The binder covers a mixed surface on methylmalonyl-CoA epimerase, where helices, strands and loops bring hydrophobic side chains together with lysines, an arginine and some acidic groups. It is an antibody Fv with a heavy chain (HC) and a light chain (LC), each numbered sequentially.

Target sequence: MRNIEHIGIAVKNLEEANKTYKAILGSEHYKTEEVETEGVSTSFFKIGESKIELLAATKEDSPIAKFIEKRGEGIHHIAFNVEDIKAEIERLKAEGFTLLNETPKPGADNKIVAFMHPKNGHGVLVELCQDKGPTTKEVYEDGMR

Starting design: VH: QVQLQESGPGLVKPSETLSLTCTVSGFNDDYQIIHWVRQAPGKGLEWLGVIDVFISIHYNTPFTSRLTISVDTSKNQFSLKLSSVTAADTAVYYCARIERYGMAHWGQGTLVTVSS VL: EIVLTQSPDFQSVTPKEKVTITCRASQSVEKAVHWYQQKPDQSPKLLIKHATELQSGIPSRFSGSGSGTDFTLTINSLEAEDAATYYCQQDYYLPLTFGQGTKLEIK

The two are predicted to dock like this:
Amino acid sequence: MRNIEHIGIAVKNLEEANKTYKAILGSEHYKTEEVETEGVSTSFFKIGESKIELLAATKEDSPIAKFIEKRGEGIHHIAFNVEDIKAEIERLKAEGFTLLNETPKPGADNKIVAFMHPKNGHGVLVELCQDKGPTTKEVYEDGMR
Amino acid sequence: QVQLQESGPGLVKPSETLSLTCTVSGFNDDYQIIHWVRQAPGKGLEWLGVIDVFISIHYNTPFTSRLTISVDTSKNQFSLKLSSVTAADTAVYYCARIERYGMAHWGQGTLVTVSS
Amino acid sequence: EIVLTQSPDFQSVTPKEKVTITCRASQSVEKAVHWYQQKPDQSPKLLIKHATELQSGIPSRFSGSGSGTDFTLTINSLEAEDAATYYCQQDYYLPLTFGQGTKLEIK
């Protein structure tokens, strides 16, 4: 683990939460992205080398809506930067942790990611993330490039 | 032990919405990864999409405008909806669960025929 | 999108012979290839995961090898019940893709 890359926070209303976190952090969010197929809108706040990501559902069947329905607003996950995600996956397995995916997969912001089950993290979903370099996410999502 | 069972209507009219459910049993955990795969008669396997419960949903590119995958976590019930169907959507539809890697658990499949 | 090309498309085989099925990926997928067996009117069944790992409950006559772009499924002494269609599948990149299938029949 190198550092916290971001903390994802599930919120009911993105506009209200943007105002709350602007007040907490003393700065505006620097972008908002919407992924229509996942039904999520995300506001990004930079703080040092880390980010706060506010996650709001735009559809009733969004994963974020289901999370809020079951668990309420709050921290959805903590993401850690890693230098070698495959090595970290093997290390965590050897320590007895449960990975939700053992093959790294594409994530937001040009990352490859893996998730550790919250039952091994005292109820916290842990994300491992590694930079895959420029445009790898676009190639992967578009397929064949 | 893990069991998956698909259910839904066997016949759907063109231009309507195909609607299926997959009930997953043998788990005591809300965090699951469920894939949907279909197979047209006499053809190969085609991946439709995946849901990581509470985390993300991804669709295969040709289906992004027509396909919705969702979950009812209180019933452990996963849903697939495919709008504006044509005869090309006639297939056996499967749900499948990844254990660690590879789709280790499959439902029996349900045939959906798109016909007038 | 990763294209998986299997070879051959079809093979008629005598029992007790060794069978080799290949899967070529259009770009490297490391070891993220899995093999499935599908018999008529049945769901696919996972045989080999992560290129080389035998799934629990699968007979040891099945084995897998390869990494990167070239992968092989081997059946070392074919049995009559192995008549089926075999698929490779990759999950290194989204969308997930399957090979076109290899149908094995018994002579």

All structures and outcomes here are computed, and none has been checked by experiment. Each variant is compared with the baseline, meaning the best design so far, which is at first the starting design.

Does the HC Tyr59Asn variant bind the target more tightly than the baseline does?

Prediction: No, far less tightly. Tyr59, in CDR-H2, rests against the target's Thr37. Asparagine is shorter and has no ring, so it may fail to cover that spot, though the variant cannot be placed reliably on the target.

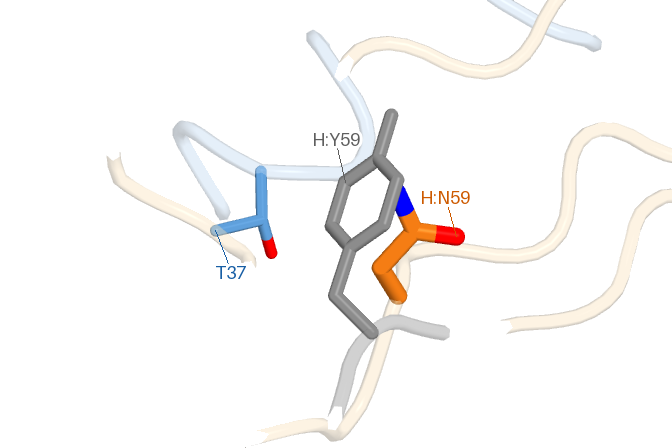
HC Tyr59Asn is overlaid on the baseline pose, with the old side chain in gray, the new one in orange and target Thr37 in blue. Dashes in these pictures mark polar contacts in a single prediction; only those that persist from model to model count as bonds in the text.

What is the expected effect of HC Tyr31Met on binding?

Prediction: It should greatly diminish binding. Tyr31, in CDR-H1, nestles among the target's Leu100, His117, Pro118 and Leu125. Methionine's contacts are uncertain, but a flexible chain may be a poor substitute for a flat ring on this largely nonpolar patch.

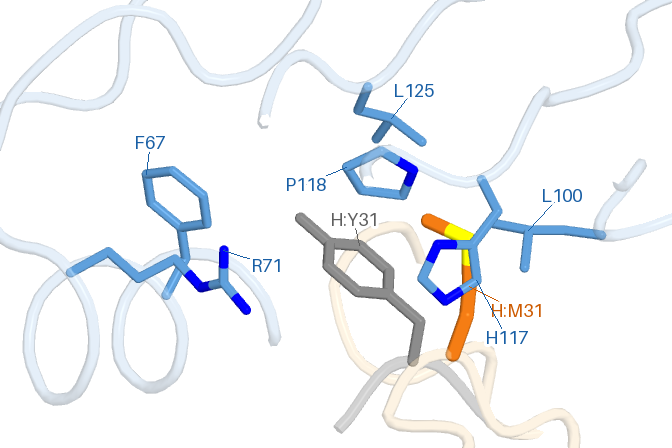
HC Tyr31Met is overlaid on the baseline pose near target Leu100, His117, Pro118 and Leu125.

For binding to the target, is LC Glu30His an upgrade or a downgrade?

Prediction: A downgrade. Glu30, in CDR-L1, forms a salt bridge with the target's Lys86. Histidine carries no negative charge, so losing that pairing is the likely cost, although the variant's arrangement is unresolved.

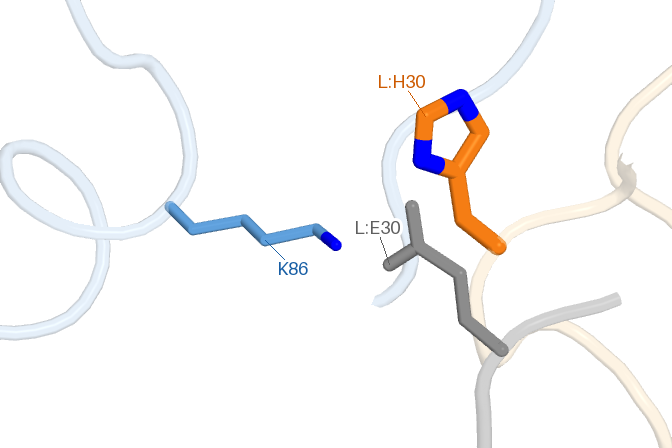
LC Glu30His is shown beside target Lys86.

What consequence does HC Tyr31Leu have for binding?

Prediction: Binding becomes much weaker. Leucine might seem a natural partner for the target's Leu100 and Leu125, yet no dependable bound structure emerges. As with methionine, hydrophobicity alone appears unable to replace tyrosine's shape and reach.

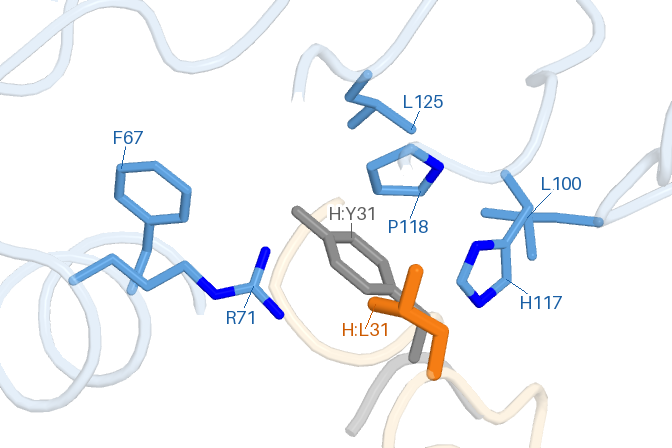
HC Tyr31Leu is shown with target Leu100, His117, Pro118 and Leu125.

Could HC Ser56His give the binder a tighter hold on the target?

Prediction: No, a much looser hold. Ser56, in CDR-H2, only grazes the target's Glu38, Pro63 and Lys105, and such light contacts do not explain so large a loss. The bulkier histidine might crowd the site or disturb the loop, but where it would sit is unclear.

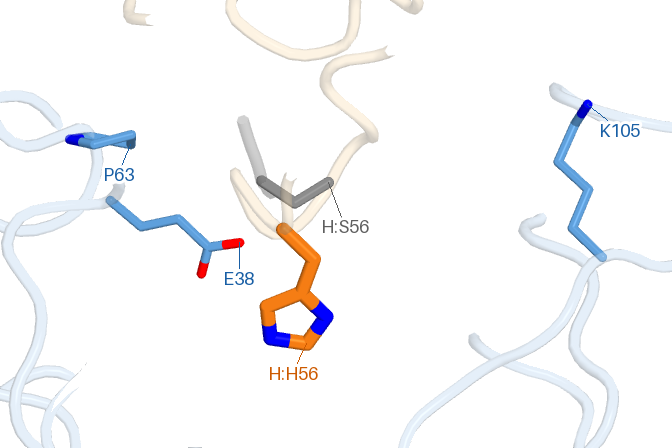
HC Ser56His is shown with target Glu38, Pro63 and Lys105.

Does HC Tyr31Arg make the binder attach more tightly than the baseline?

Prediction: No, far less tightly. Arginine would bring a charge to the patch that tyrosine covers around the target's Pro118 and Leu125, and it yields no trustworthy model of the complex. Methionine, leucine and arginine all lack an aromatic ring, which may be their shared problem.

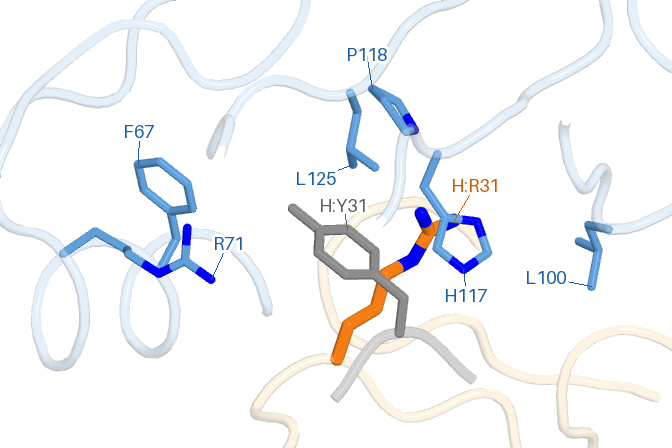
HC Tyr31Arg is shown with target Phe67, Arg71, Leu100, His117, Pro118 and Leu125.

In short, how is HC Asp52Gly expected to affect binding?

Prediction: It should sharply diminish binding. Asp52, in CDR-H2, makes a salt bridge with the target's Lys105. Glycine removes the side chain and offers nothing in return, possibly leaving a gap and a floppier loop. How this variant would dock is uncertain.

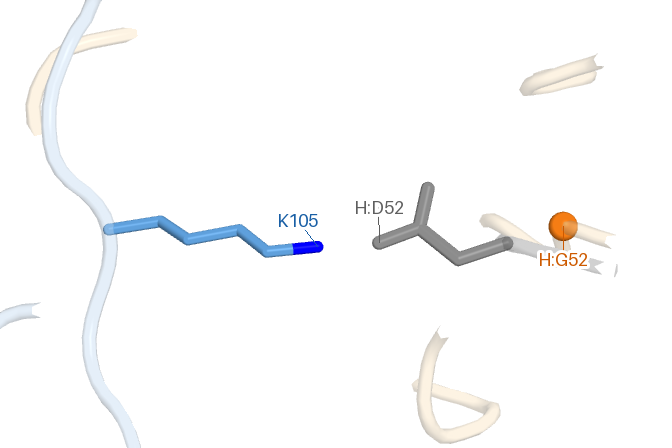
HC Asp52Gly is overlaid on the baseline pose beside target Lys105.

Is HC Phe54Ser an upgrade or a downgrade for binding?

Prediction: A large downgrade. Phe54, in CDR-H2, lies against the target's helical residues Lys66, Phe67 and Lys70 and makes a backbone hydrogen bond to its His76. The variant has no well-defined fit, and a small, polar serine probably cannot replace the ring's broad packing surface.

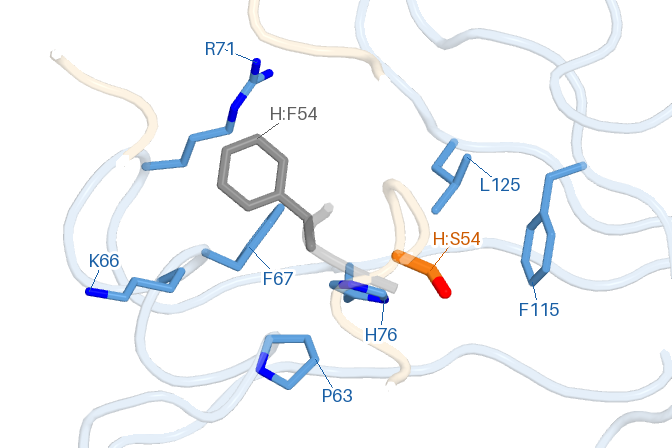
HC Phe54Ser is overlaid on the baseline pose near target Lys66, Phe67 and His76.

What happens to binding with HC His58Arg?

Prediction: It becomes much weaker. His58, in CDR-H2, only brushes the target's Glu38. An arginine near a glutamate sounds attractive, but no reliable structure supports such a pairing, and the contacts leave the loss unexplained.

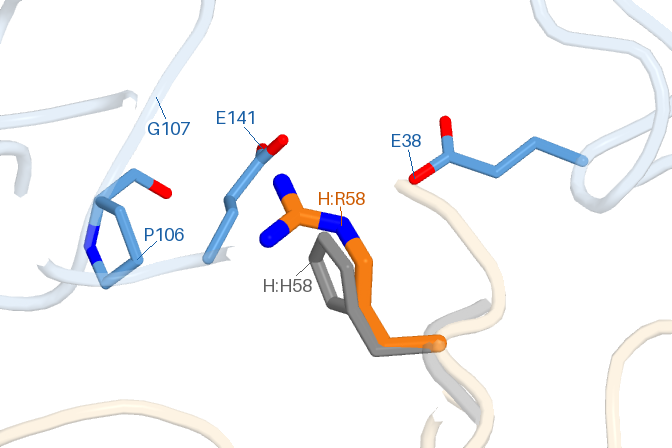
HC His58Arg is overlaid on the baseline pose near target Glu38, Pro106, Gly107 and Glu141.

Could HC Asp52Trp tighten the binder's hold?

Prediction: Yes, a much tighter hold. This CDR-H2 position gives up its salt bridge with the target's Lys105, and the tryptophan packs against the target's Asn101 and Phe115. Elsewhere, HC Tyr101 gains a hydrogen bond to the target's Glu102.

Glycine and tryptophan both remove the charge, with opposite results. The salt bridge therefore seems dispensable when a large side chain supplies packing in its place. HC Asp52Trp is carried forward as the new baseline.

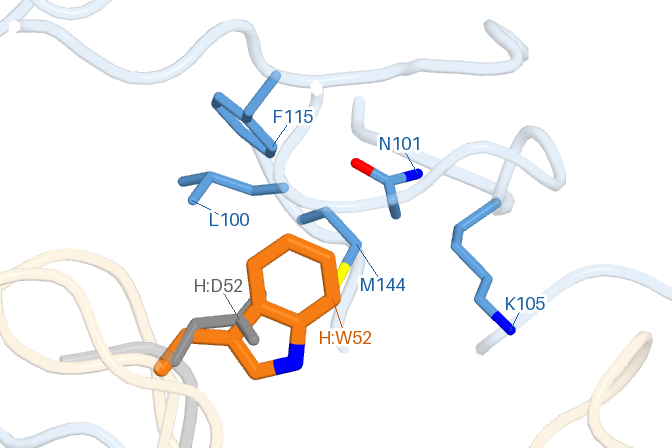
HC Asp52Trp is shown with target Leu100, Asn101, Lys105, Phe115 and Met144.

Does the LC Tyr93Asn variant bind more tightly than this baseline?

Prediction: No, about as tightly. Neither tyrosine nor asparagine keeps a consistent contact with the target from this CDR-L3 position, which fits the lack of change. The baseline retains Tyr93.

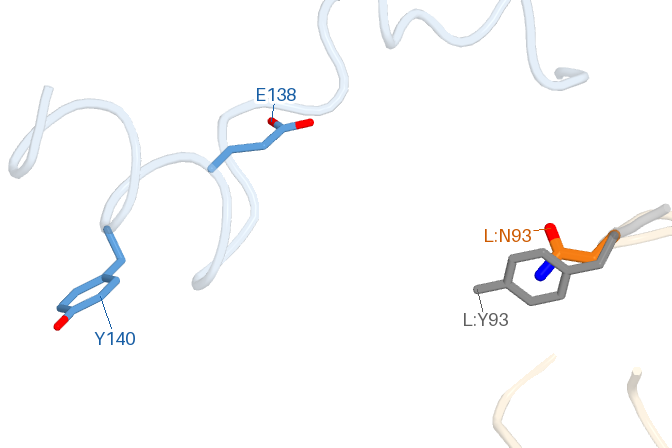
LC Tyr93Asn is shown with target Glu138 and Tyr140.

What effect on binding is expected from LC Leu94Tyr?

Prediction: It should enhance binding. Leu94, in CDR-L3, sits against the target's Pro106 and Tyr140 in the starting design, but only skims Tyr140 in the current baseline. The new tyrosine makes similarly faint contact with the target's Lys105, so the contacts do not account for the gain. LC Leu94Tyr joins HC Asp52Trp in the baseline.

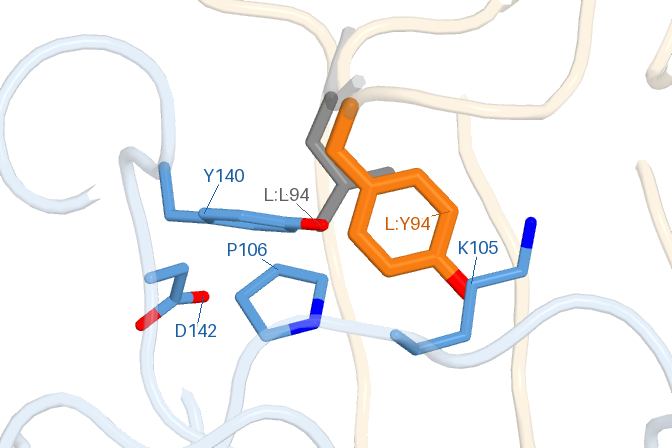
LC Leu94Tyr is shown with target Lys105, Pro106, Tyr140 and Asp142.

For binding, does HC Asp29Asn count as an upgrade or a downgrade?

Prediction: A downgrade. Asp29, in CDR-H1, leans on the target's His117 and hydrogen-bonds to it, and asparagine does both as well. With the contacts unchanged, the lost negative charge is a plausible cause. Asp29 stays.

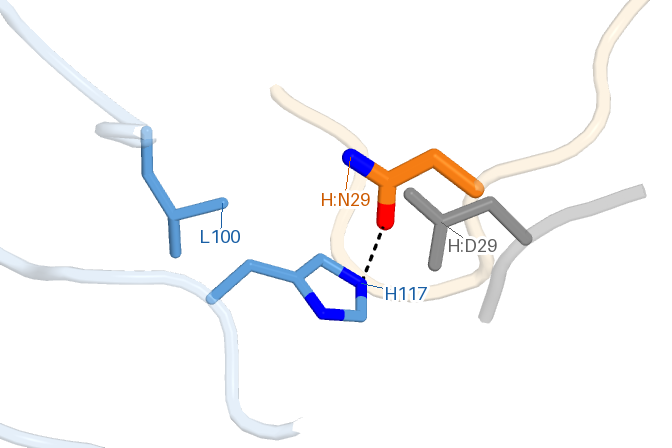
HC Asp29Asn is shown with target Leu100 and His117.

What consequence does HC Tyr101Asp have for binding?

Prediction: Binding becomes stronger. Tyr101, in CDR-H3, packs against the target's Glu102 and hydrogen-bonds to it. Aspartate fits against the target's Asn101 and Glu102, and it hydrogen-bonds to the backbone of Glu102 and Thr103 as well as to the Thr103 side chain. A short carboxylate is well suited to accepting such bonds from a loop.

The changes spread further. LC Ala32 now meets the target's Thr103, LC His50 meets its Glu102, and LC Asp91 forms a salt bridge with its Lys105, while HC Tyr31 loses its packing against the target's Leu100. The smaller side chain may let the light chain settle closer. This substitution is kept.

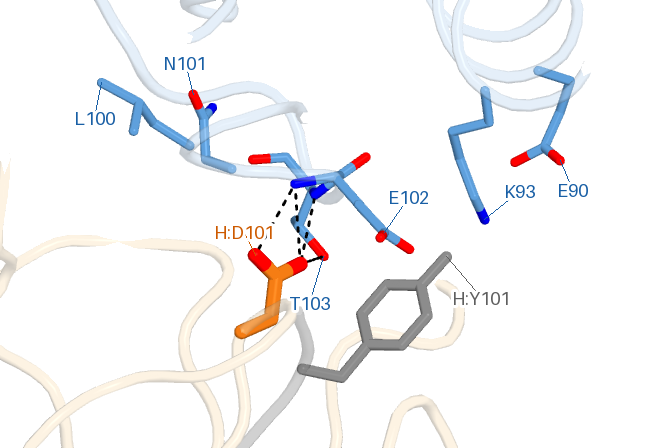
HC Tyr101Asp is shown with target Lys93, Asn101, Glu102 and Thr103.

The best design overall is HC Asp52Trp + LC Leu94Tyr + HC Tyr101Asp. It is predicted to bind far better than the starting design, and its interface is modelled with confidence.

Final design: VH: QVQLQESGPGLVKPSETLSLTCTVSGFNDDYQIIHWVRQAPGKGLEWLGVIWVFISIHYNTPFTSRLTISVDTSKNQFSLKLSSVTAADTAVYYCARIERDGMAHWGQGTLVTVSS VL: EIVLTQSPDFQSVTPKEKVTITCRASQSVEKAVHWYQQKPDQSPKLLIKHATELQSGIPSRFSGSGSGTDFTLTINSLEAEDAATYYCQQDYYYPLTFGQGTKLEIK

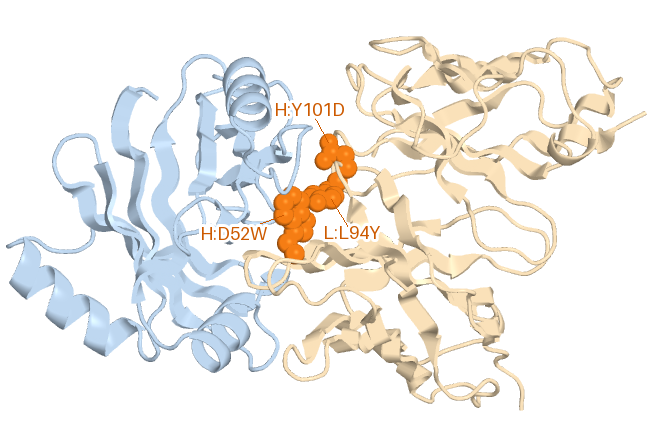
The whole final complex has the target in pale blue, the binder in pale orange and the side chains that differ from the start as orange spheres.

For this target, the predictions favor aromatic side chains on the nonpolar patches: HC Tyr31 against the target's His117, Pro118 and Leu125, HC Phe54 against the helix around its Phe67, and HC Trp52 against its Asn101, Lys105, Phe115 and Met144. They also prefer tyrosine to leucine at LC 94, for unclear reasons.

Alongside these rings, they favor well-placed acidic groups: HC Asp101 at the target's Asn101 to Thr103 loop, HC Asp29 at its His117 and LC Glu30 at its Lys86. HC Asp30 also pairs with the target's Lys70 and Arg71, though no variant tests its contribution.

The predictions argue against replacing the rings at HC 31, 54 and 59 with nonaromatic side chains, removing the charges at HC 29 and LC 30, or reducing HC 52 to glycine. They also disfavor histidine at HC 56 and arginine at HC 58, so a position that makes only light contact is not necessarily free to change.